Point mutations in a nanobody against a DUF2250 protein

The target was a DUF2250 domain-containing protein from Nanoarchaeota.

Target sequence: MKDEEIKLLAKLLSTDPDYLKIMEHLKIANVDYIKNINKYTKIDIDKIQKIILELLDLKIVEEVHLKTVKRTTARLKKQFQVRMHHTYYRLTNLGKLVYRYLRDSK

Starting nanobody, numbered sequentially along the chain: EVQLVESGGGLVQPGRSLTLSCAASGFTVSSYLLGWYRQAPGKQRELVAAITRLVSYYADSVKGRFTISRDNAKNSIYLQMNSLRPEDTALYYCARLEVGTDYVSQVWGQGTQVTVSS

Predicted complex (target, then binder):
Amino acid sequence: MKDEEIKLLAKLLSTDPDYLKIMEHLKIANVDYIKNINKYTKIDIDKIQKIILELLDLKIVEEVHLKTVKRTTARLKKQFQVRMHHTYYRLTNLGKLVYRYLRDSK
Amino acid sequence: EVQLVESGGGLVQPGRSLTLSCAASGFTVSSYLLGWYRQAPGKQRELVAAITRLVSYYADSVKGRFTISRDNAKNSIYLQMNSLRPEDTALYYCARLEVGTDYVSQVWGQGTQVTVSS
Repeated sequence: MKDEEIKLLAKLLSTDPDYLKIMEHLKIANVDYIKNINKYTKIDIDKIQKIILELLDLKIVEEVHLKTVKRTTARLKKQFQVRMHHTYYRLTNLGKLVYRYLRDSK
Repeated sequence: EVQLVESGGGLVQPGRSLTLSCAASGFTVSSYLLGWYRQAPGKQRELVAAITRLVSYYADSVKGRFTISRDNAKNSIYLQMNSLRPEDTALYYCARLEVGTDYVSQVWGQGTQVTVSS
């Protein structure tokens, strides 16, 4: 039953290769925001927004609320402040399982 | 109480069309992963089509002939079946699939029979 649901989600998301591209990026990056996902995947921002909303509905992706202040190294501090103005996303445990099936079944 | 009630099955000739309906109560169809499954005698239940907010999926055996759709105002999903073949003969079920929780539950209707025969 659990495997059948994961397989179904993988089949649904296989209808557009951009789902796999975005999920693979999030797997590698661990957590990211839409503008940076656009930078690395080259998928149009509007499309990424729609896909992320779908993945949130399917509980494949979740929002991450970063409340921790970074250490004071200037490079990380600058980067963290820019990220504080963005909504961050990561794969859920379900999302990681679906990613594996989707990657393996393409 | 969460319920799914299928309707619209019947006996039809090969090549004809039929529309199945699935009326939902106790939840809003727009927020869930829903699908149509079928089970022919002596066979295992198989997924026919599924729908989310943005995407639809179809089994290879029905792709191009069947269309899944949703009507949020009627809280229902549909399966438009065109160019029916004898191998489409089965009991068709509507299902709500719960994913991403500690407790996995599926809600099934009782099914509606589709028979395609000369």

All structures and outcomes below were computed predictions, and nothing was measured at the bench.

The first mutant, R53->H in CDR2, ranked lower than the starting design. The arginine had lain against the target's L53 and formed a salt bridge with its D57. Histidine is shorter and mostly uncharged, but the mutant could not be placed reliably on the target, so the loss could not be pinned on the salt bridge.

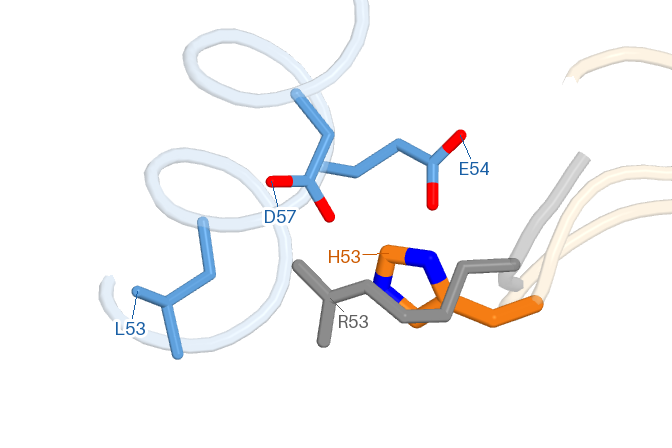
R53->H beside target L53, E54 and D57, with the old side chain gray, the new one orange and the target's residues blue. In every panel, a dashed line is a polar contact in that particular model; the text counts only contacts that most of the models share.

Pairing T52->Y with Y57->W, both in CDR2, gave a predicted loss. T52 had touched target L12 and L58 and hydrogen-bonded to target E54, while Y57 had covered target K11 and L12. No dependable binding mode emerged. Added bulk was a plausible cause, though neither mutation could be blamed alone.

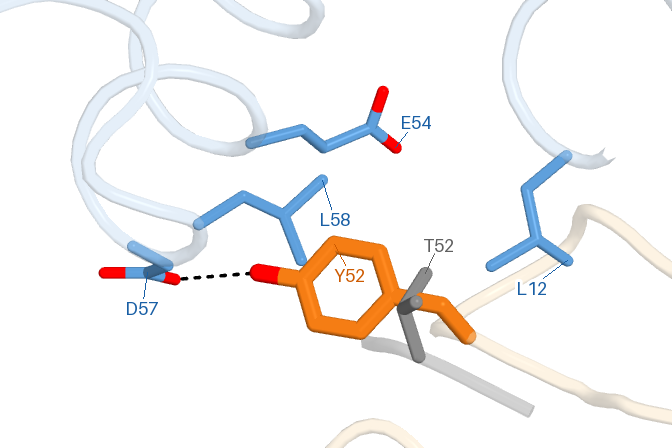
T52->Y with target L12, E54, D57 and L58.

With R53->I, the nanobody was expected to be a weaker binder. A branched hydrocarbon replaced the arginine that had paired with target D57, and the modelled complex became uncertain. Isoleucine may have been a poor neighbor for this acidic stretch of helix.

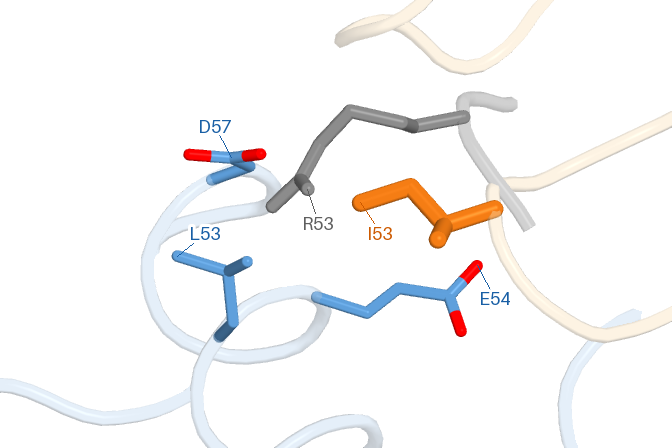
R53->I near target L53, E54 and D57.

L33->A in CDR1 ranked about level with the start. Leucine had rested on target L8 and L12, whereas alanine only grazed target L12 and L58. Binder A50 now reached target L12, and binder L97 took over target E5 and L9 from V99, which may have offset the smaller side chain.

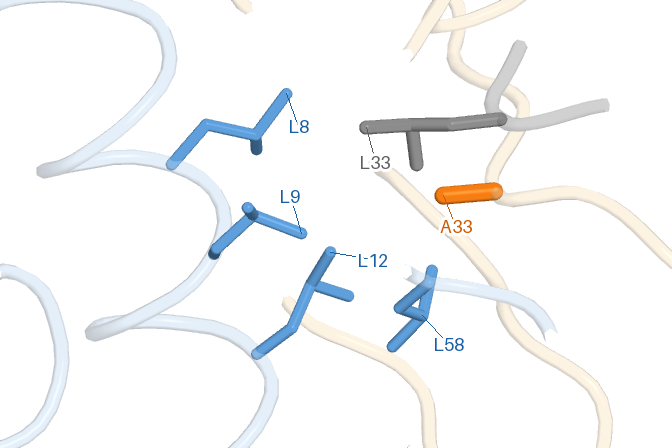
L33->A among target L8, L9, L12 and L58.

Combining T52->Y with V99->N in CDR3 produced a large predicted loss. V99 had leaned on target E5, L9 and L94, so this mutant put a polar amide by a largely greasy patch while also enlarging the residue that bonded to target E54. It yielded no trustworthy structure, and the two effects could not be separated.

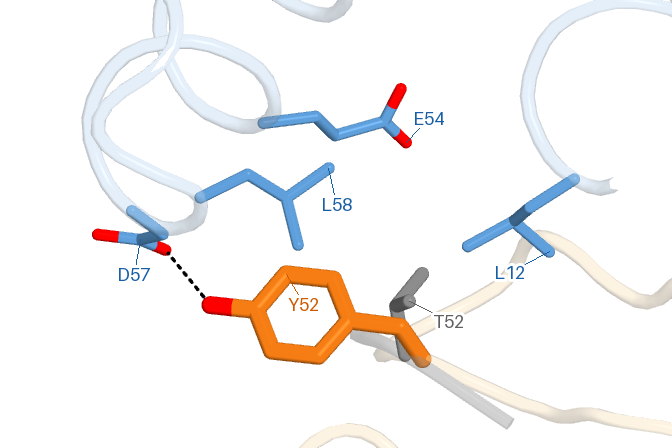
T52->Y shown against target L12, E54, D57 and L58.

Y57->E made little difference to the prediction. Glutamate lay along target K11 and L12 as tyrosine had, and binder A50 picked up target L8. The aromatic ring therefore seemed dispensable, although an acid beside the lysine brought no evident benefit.

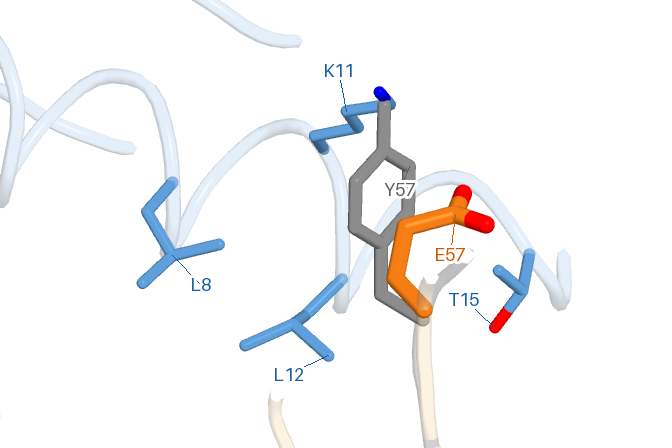
Y57->E alongside target L8, K11, L12 and T15.

The CDR2 mutant L54->V came out behind in the prediction. Leucine had sat against target K50 and E54, with its backbone hydrogen-bonded to the latter. The mutant's placement was uncertain, but the shorter, beta-branched valine may have covered those long side chains less well.

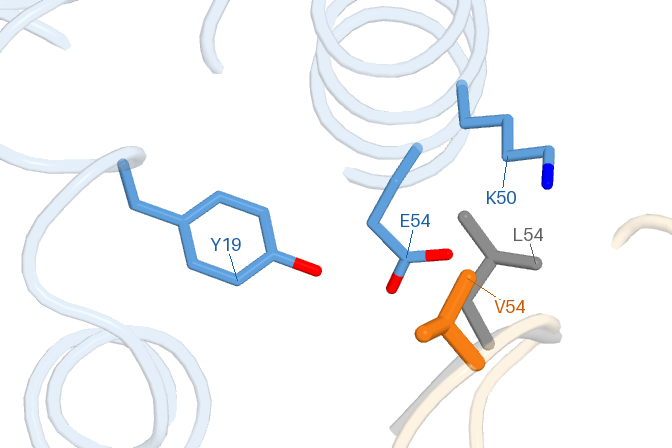
L54->V with target Y19, K50 and E54.

R53->N together with E98->K in CDR3 left the ranking essentially unchanged. Position 53 traded its salt bridge to target D57 for a backbone hydrogen bond to target E54, and position 98 only skimmed target E5 with either charge. Binder L54 lost its backbone bond to target E54, and V99 came off target E5 and L9.

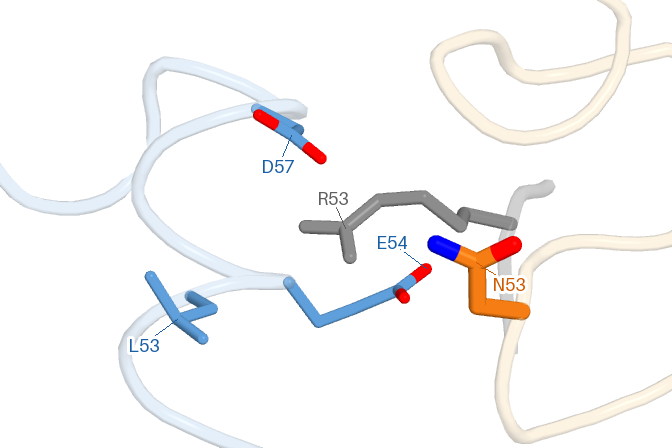
R53->N beside target L53, E54 and D57.

R53->N alone also ranked even with the start, which remained the running best. Asparagine merely brushed target E54 and D57, and binder L54 again lost its backbone bond. Binder L97 and V104 replaced V99 on target E5, and L33 replaced it on target L9. Apparently the salt bridge was not essential, so its removal alone would not explain the histidine and isoleucine results.

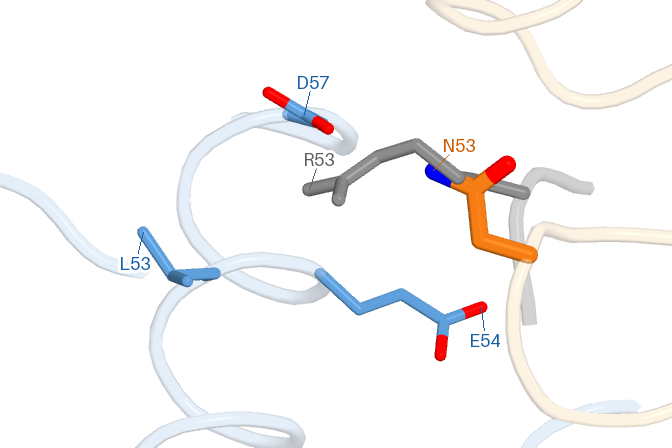
R53->N with target L53, E54 and D57 in view.

V55->L with S56->T, both in CDR2, gave a large predicted gain and became the running best. Valine had touched target L12 and Y19, and leucine kept both while extending to target L13 and E54. Binder R53 added a backbone hydrogen bond to target E54. Position 56 stayed at the fringe of target L12 and T15, so fuller hydrophobic packing at 55 was the likelier explanation, though neither mutation was tested alone.

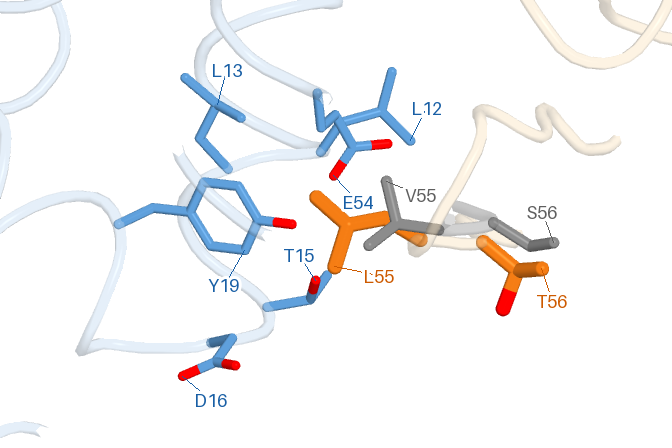
V55->L and S56->T among target L12, L13, T15, D16, Y19 and E54.

On that background, A50->F in CDR2 was expected to hurt. Alanine had scarcely reached target L8 and L12. The ring did settle on L12, but binder L33 shifted from both leucines to target L58, and binder L55 also lost L12. Phenylalanine seemed to gain its contact by crowding out its neighbors.

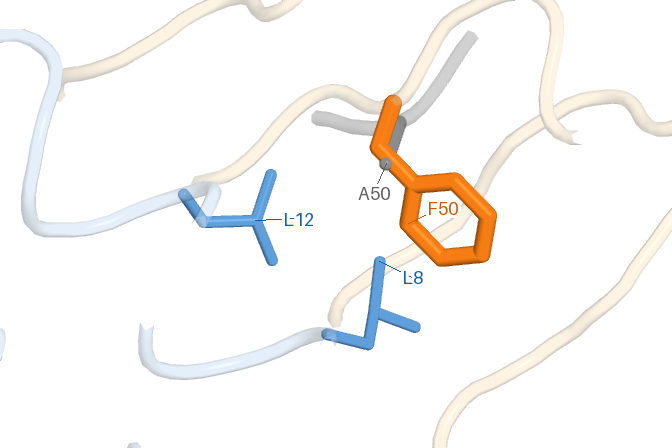
A50->F next to target L8 and L12.

T52->S ranked higher and was carried forward. Serine kept the hydrogen bond to target E54, with less packing against target L12 and L58. In CDR3, L97 gained target E5 and L9, and V104 gained target L94. Removing a methyl group may have let the nanobody seat better while preserving the useful hydroxyl.

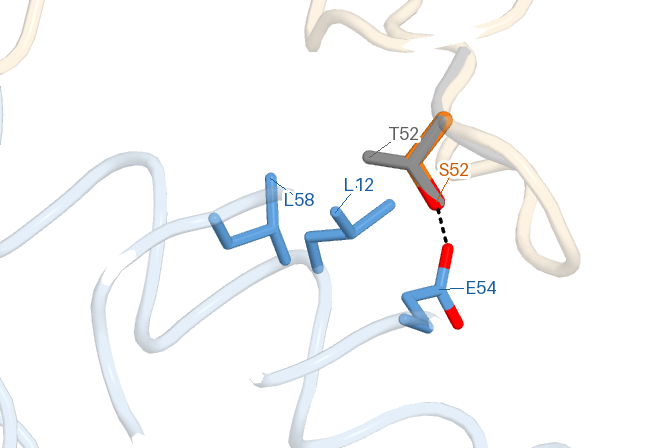
T52->S with target L12, E54 and L58.

L54->V plus S105->E in CDR3 came out far behind the new running best in the prediction. Valine retained the backbone bond to target E54 but lost leucine's packing on K50 and E54 of the target. S105 had grazed target E5, while glutamate found no lasting partner, and binder V104 gained target M1. The lost packing fitted the earlier valine result, though an extra acid near target E5 may have contributed.

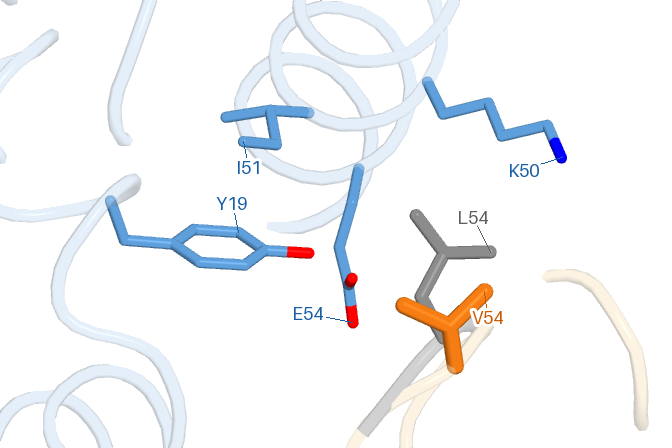
L54->V near target Y19, K50, I51 and E54.

L55->Y was expected to be a much weaker binder. Leucine had nestled among target L12, L13 and Y19, and with tyrosine no convincing complex was found. The site probably could not accommodate a larger, rigid ring with a polar tip.

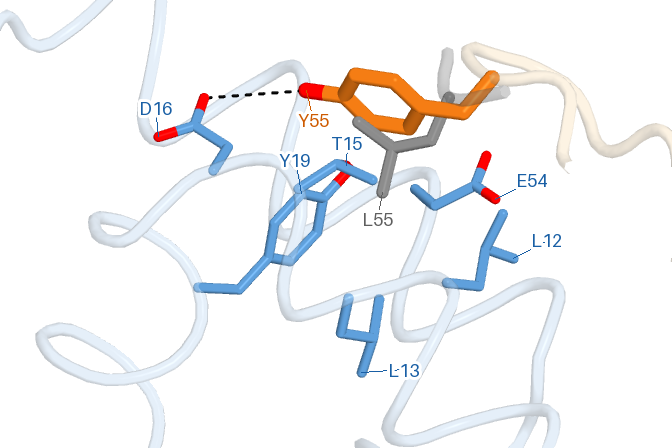
L55->Y amid target L12, L13, T15, D16, Y19 and E54.

L33->V came out ahead in the prediction and joined the running best. Valine kept target L12 and released target L8, which binder L97 took up. Framework Y37 reached target E4 and V104 reached target M1, while R53 stopped packing against target L53 and E54. Given the neutral alanine result on the starting background, valine may have been small enough to make room yet large enough to hold L12.

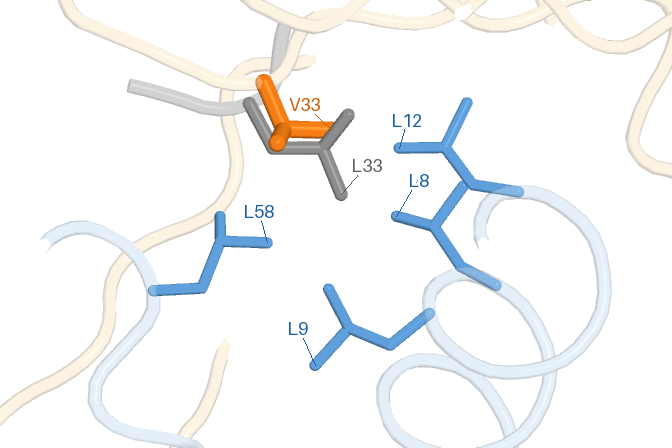
L33->V beside target L8, L9, L12 and L58.

L54->F with Q106->M in CDR3 ranked about the same and was not kept. Phenylalanine preserved leucine's contacts and added target L53, while methionine stayed on target E5 and added L8. Binder V33 also touched target L8. At target E4, framework Y37 gained a hydrogen bond but framework R45 lost its salt bridge, so the changes may have cancelled.

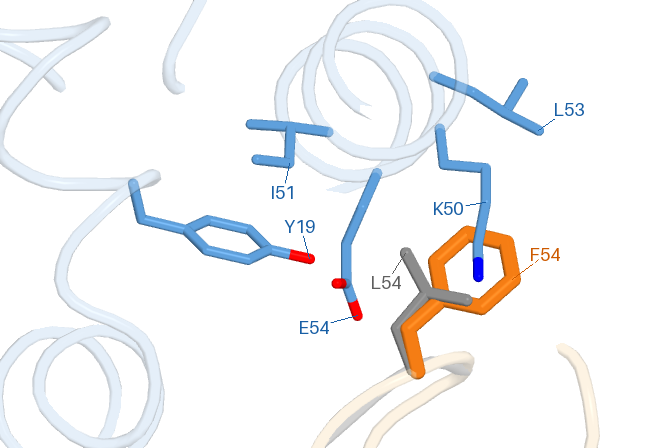
L54->F with target Y19, K50, I51, L53 and E54.

L97->F in CDR3 ranked far lower. Leucine had spanned target E5, L8 and L9, whereas phenylalanine held only L8. Binder Y37 and R45 both lost target E4, and V104 lost target M1, suggesting that the ring pushed the target's N-terminal end away.

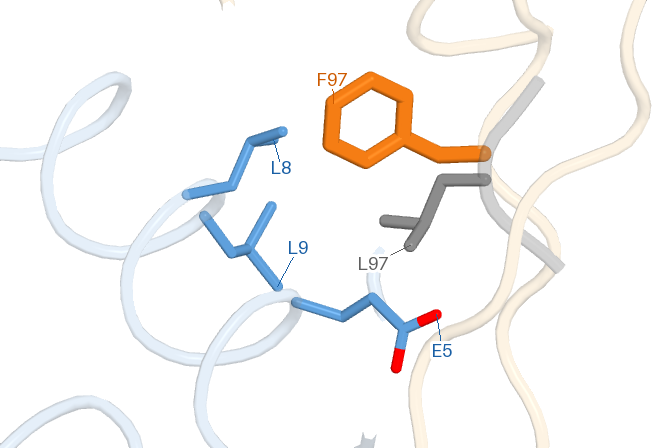
L97->F against target E5, L8 and L9.

V104->T in CDR3 was predicted to be neutral, so valine stayed. The similarly shaped threonine kept target M1 and E5, added target L94 and hydrogen-bonded to the backbone of target K2. That bond may only have repaid the cost of taking a hydroxyl out of water.

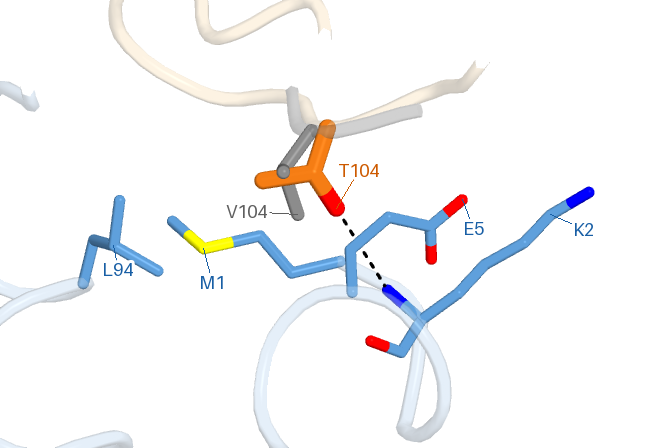
V104->T near target M1, K2, E5 and L94.

L55->K was expected to hurt badly. Lysine still lay against target L12 and Y19 but lost target L13, and binder R53 and L54 both lost their backbone bonds to target E54. A charge in this hydrophobic site probably unsettled the adjoining loop.

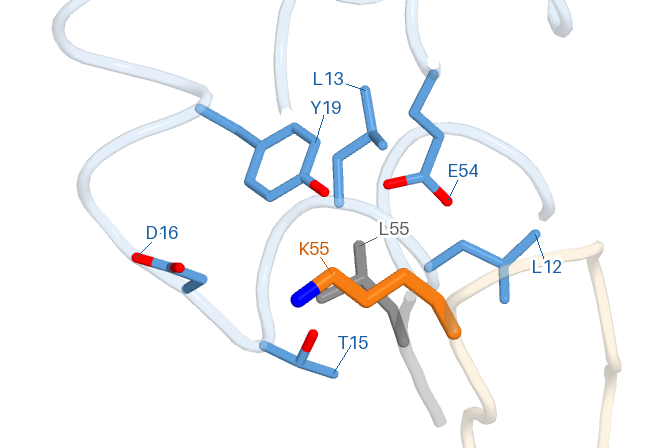
L55->K with target L12, L13, T15, D16, Y19 and E54.

The best design overall carried L33->V, T52->S, V55->L and S56->T. It ranked far higher than the start, and its interface was predicted with confidence.

Final sequence: EVQLVESGGGLVQPGRSLTLSCAASGFTVSSYVLGWYRQAPGKQRELVAAISRLLTYYADSVKGRFTISRDNAKNSIYLQMNSLRPEDTALYYCARLEVGTDYVSQVWGQGTQVTVSS

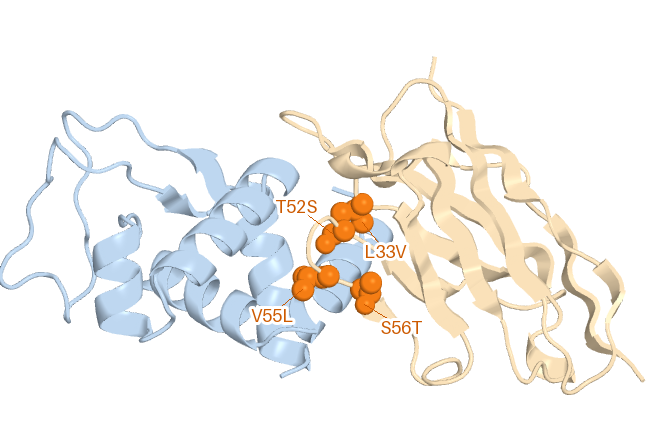
The whole final complex, with the target pale blue, the binder pale orange and the side chains that differ from the start as orange spheres.

Taken together, the predictions favored aliphatic side chains of closely matched size over the target's leucine-rich helical face. On the binder, that meant leucine at 55 against target L12, L13 and Y19, leucine at 97 across target E5, L8 and L9, and valine at 33 on target L12, with framework L47 covering target L8.

Around that core, the favored design held target E54 through a small hydroxyl side chain at 52 and the backbones of 53 and 54. Position 54 did well with leucine, or possibly phenylalanine, against target K50. Binder R53 paired with target D57, although asparagine served about as well in the starting design. Framework Y37 and R45 met target E4, while V104 and Q106 lay against target E5. Positions 57 and 104 tolerated glutamate and threonine, respectively, without a predicted gain.

The predictions argued against aromatic bulk at binder positions 50, 55 and 97, and probably at 52, where it appeared only in double mutants. They also disfavored lysine at 55, valine at 54, and histidine or isoleucine at 53. Extra contacts at one position were no guarantee of a predicted gain, and two of the retained mutations made a side chain smaller while other residues gained contact with the target.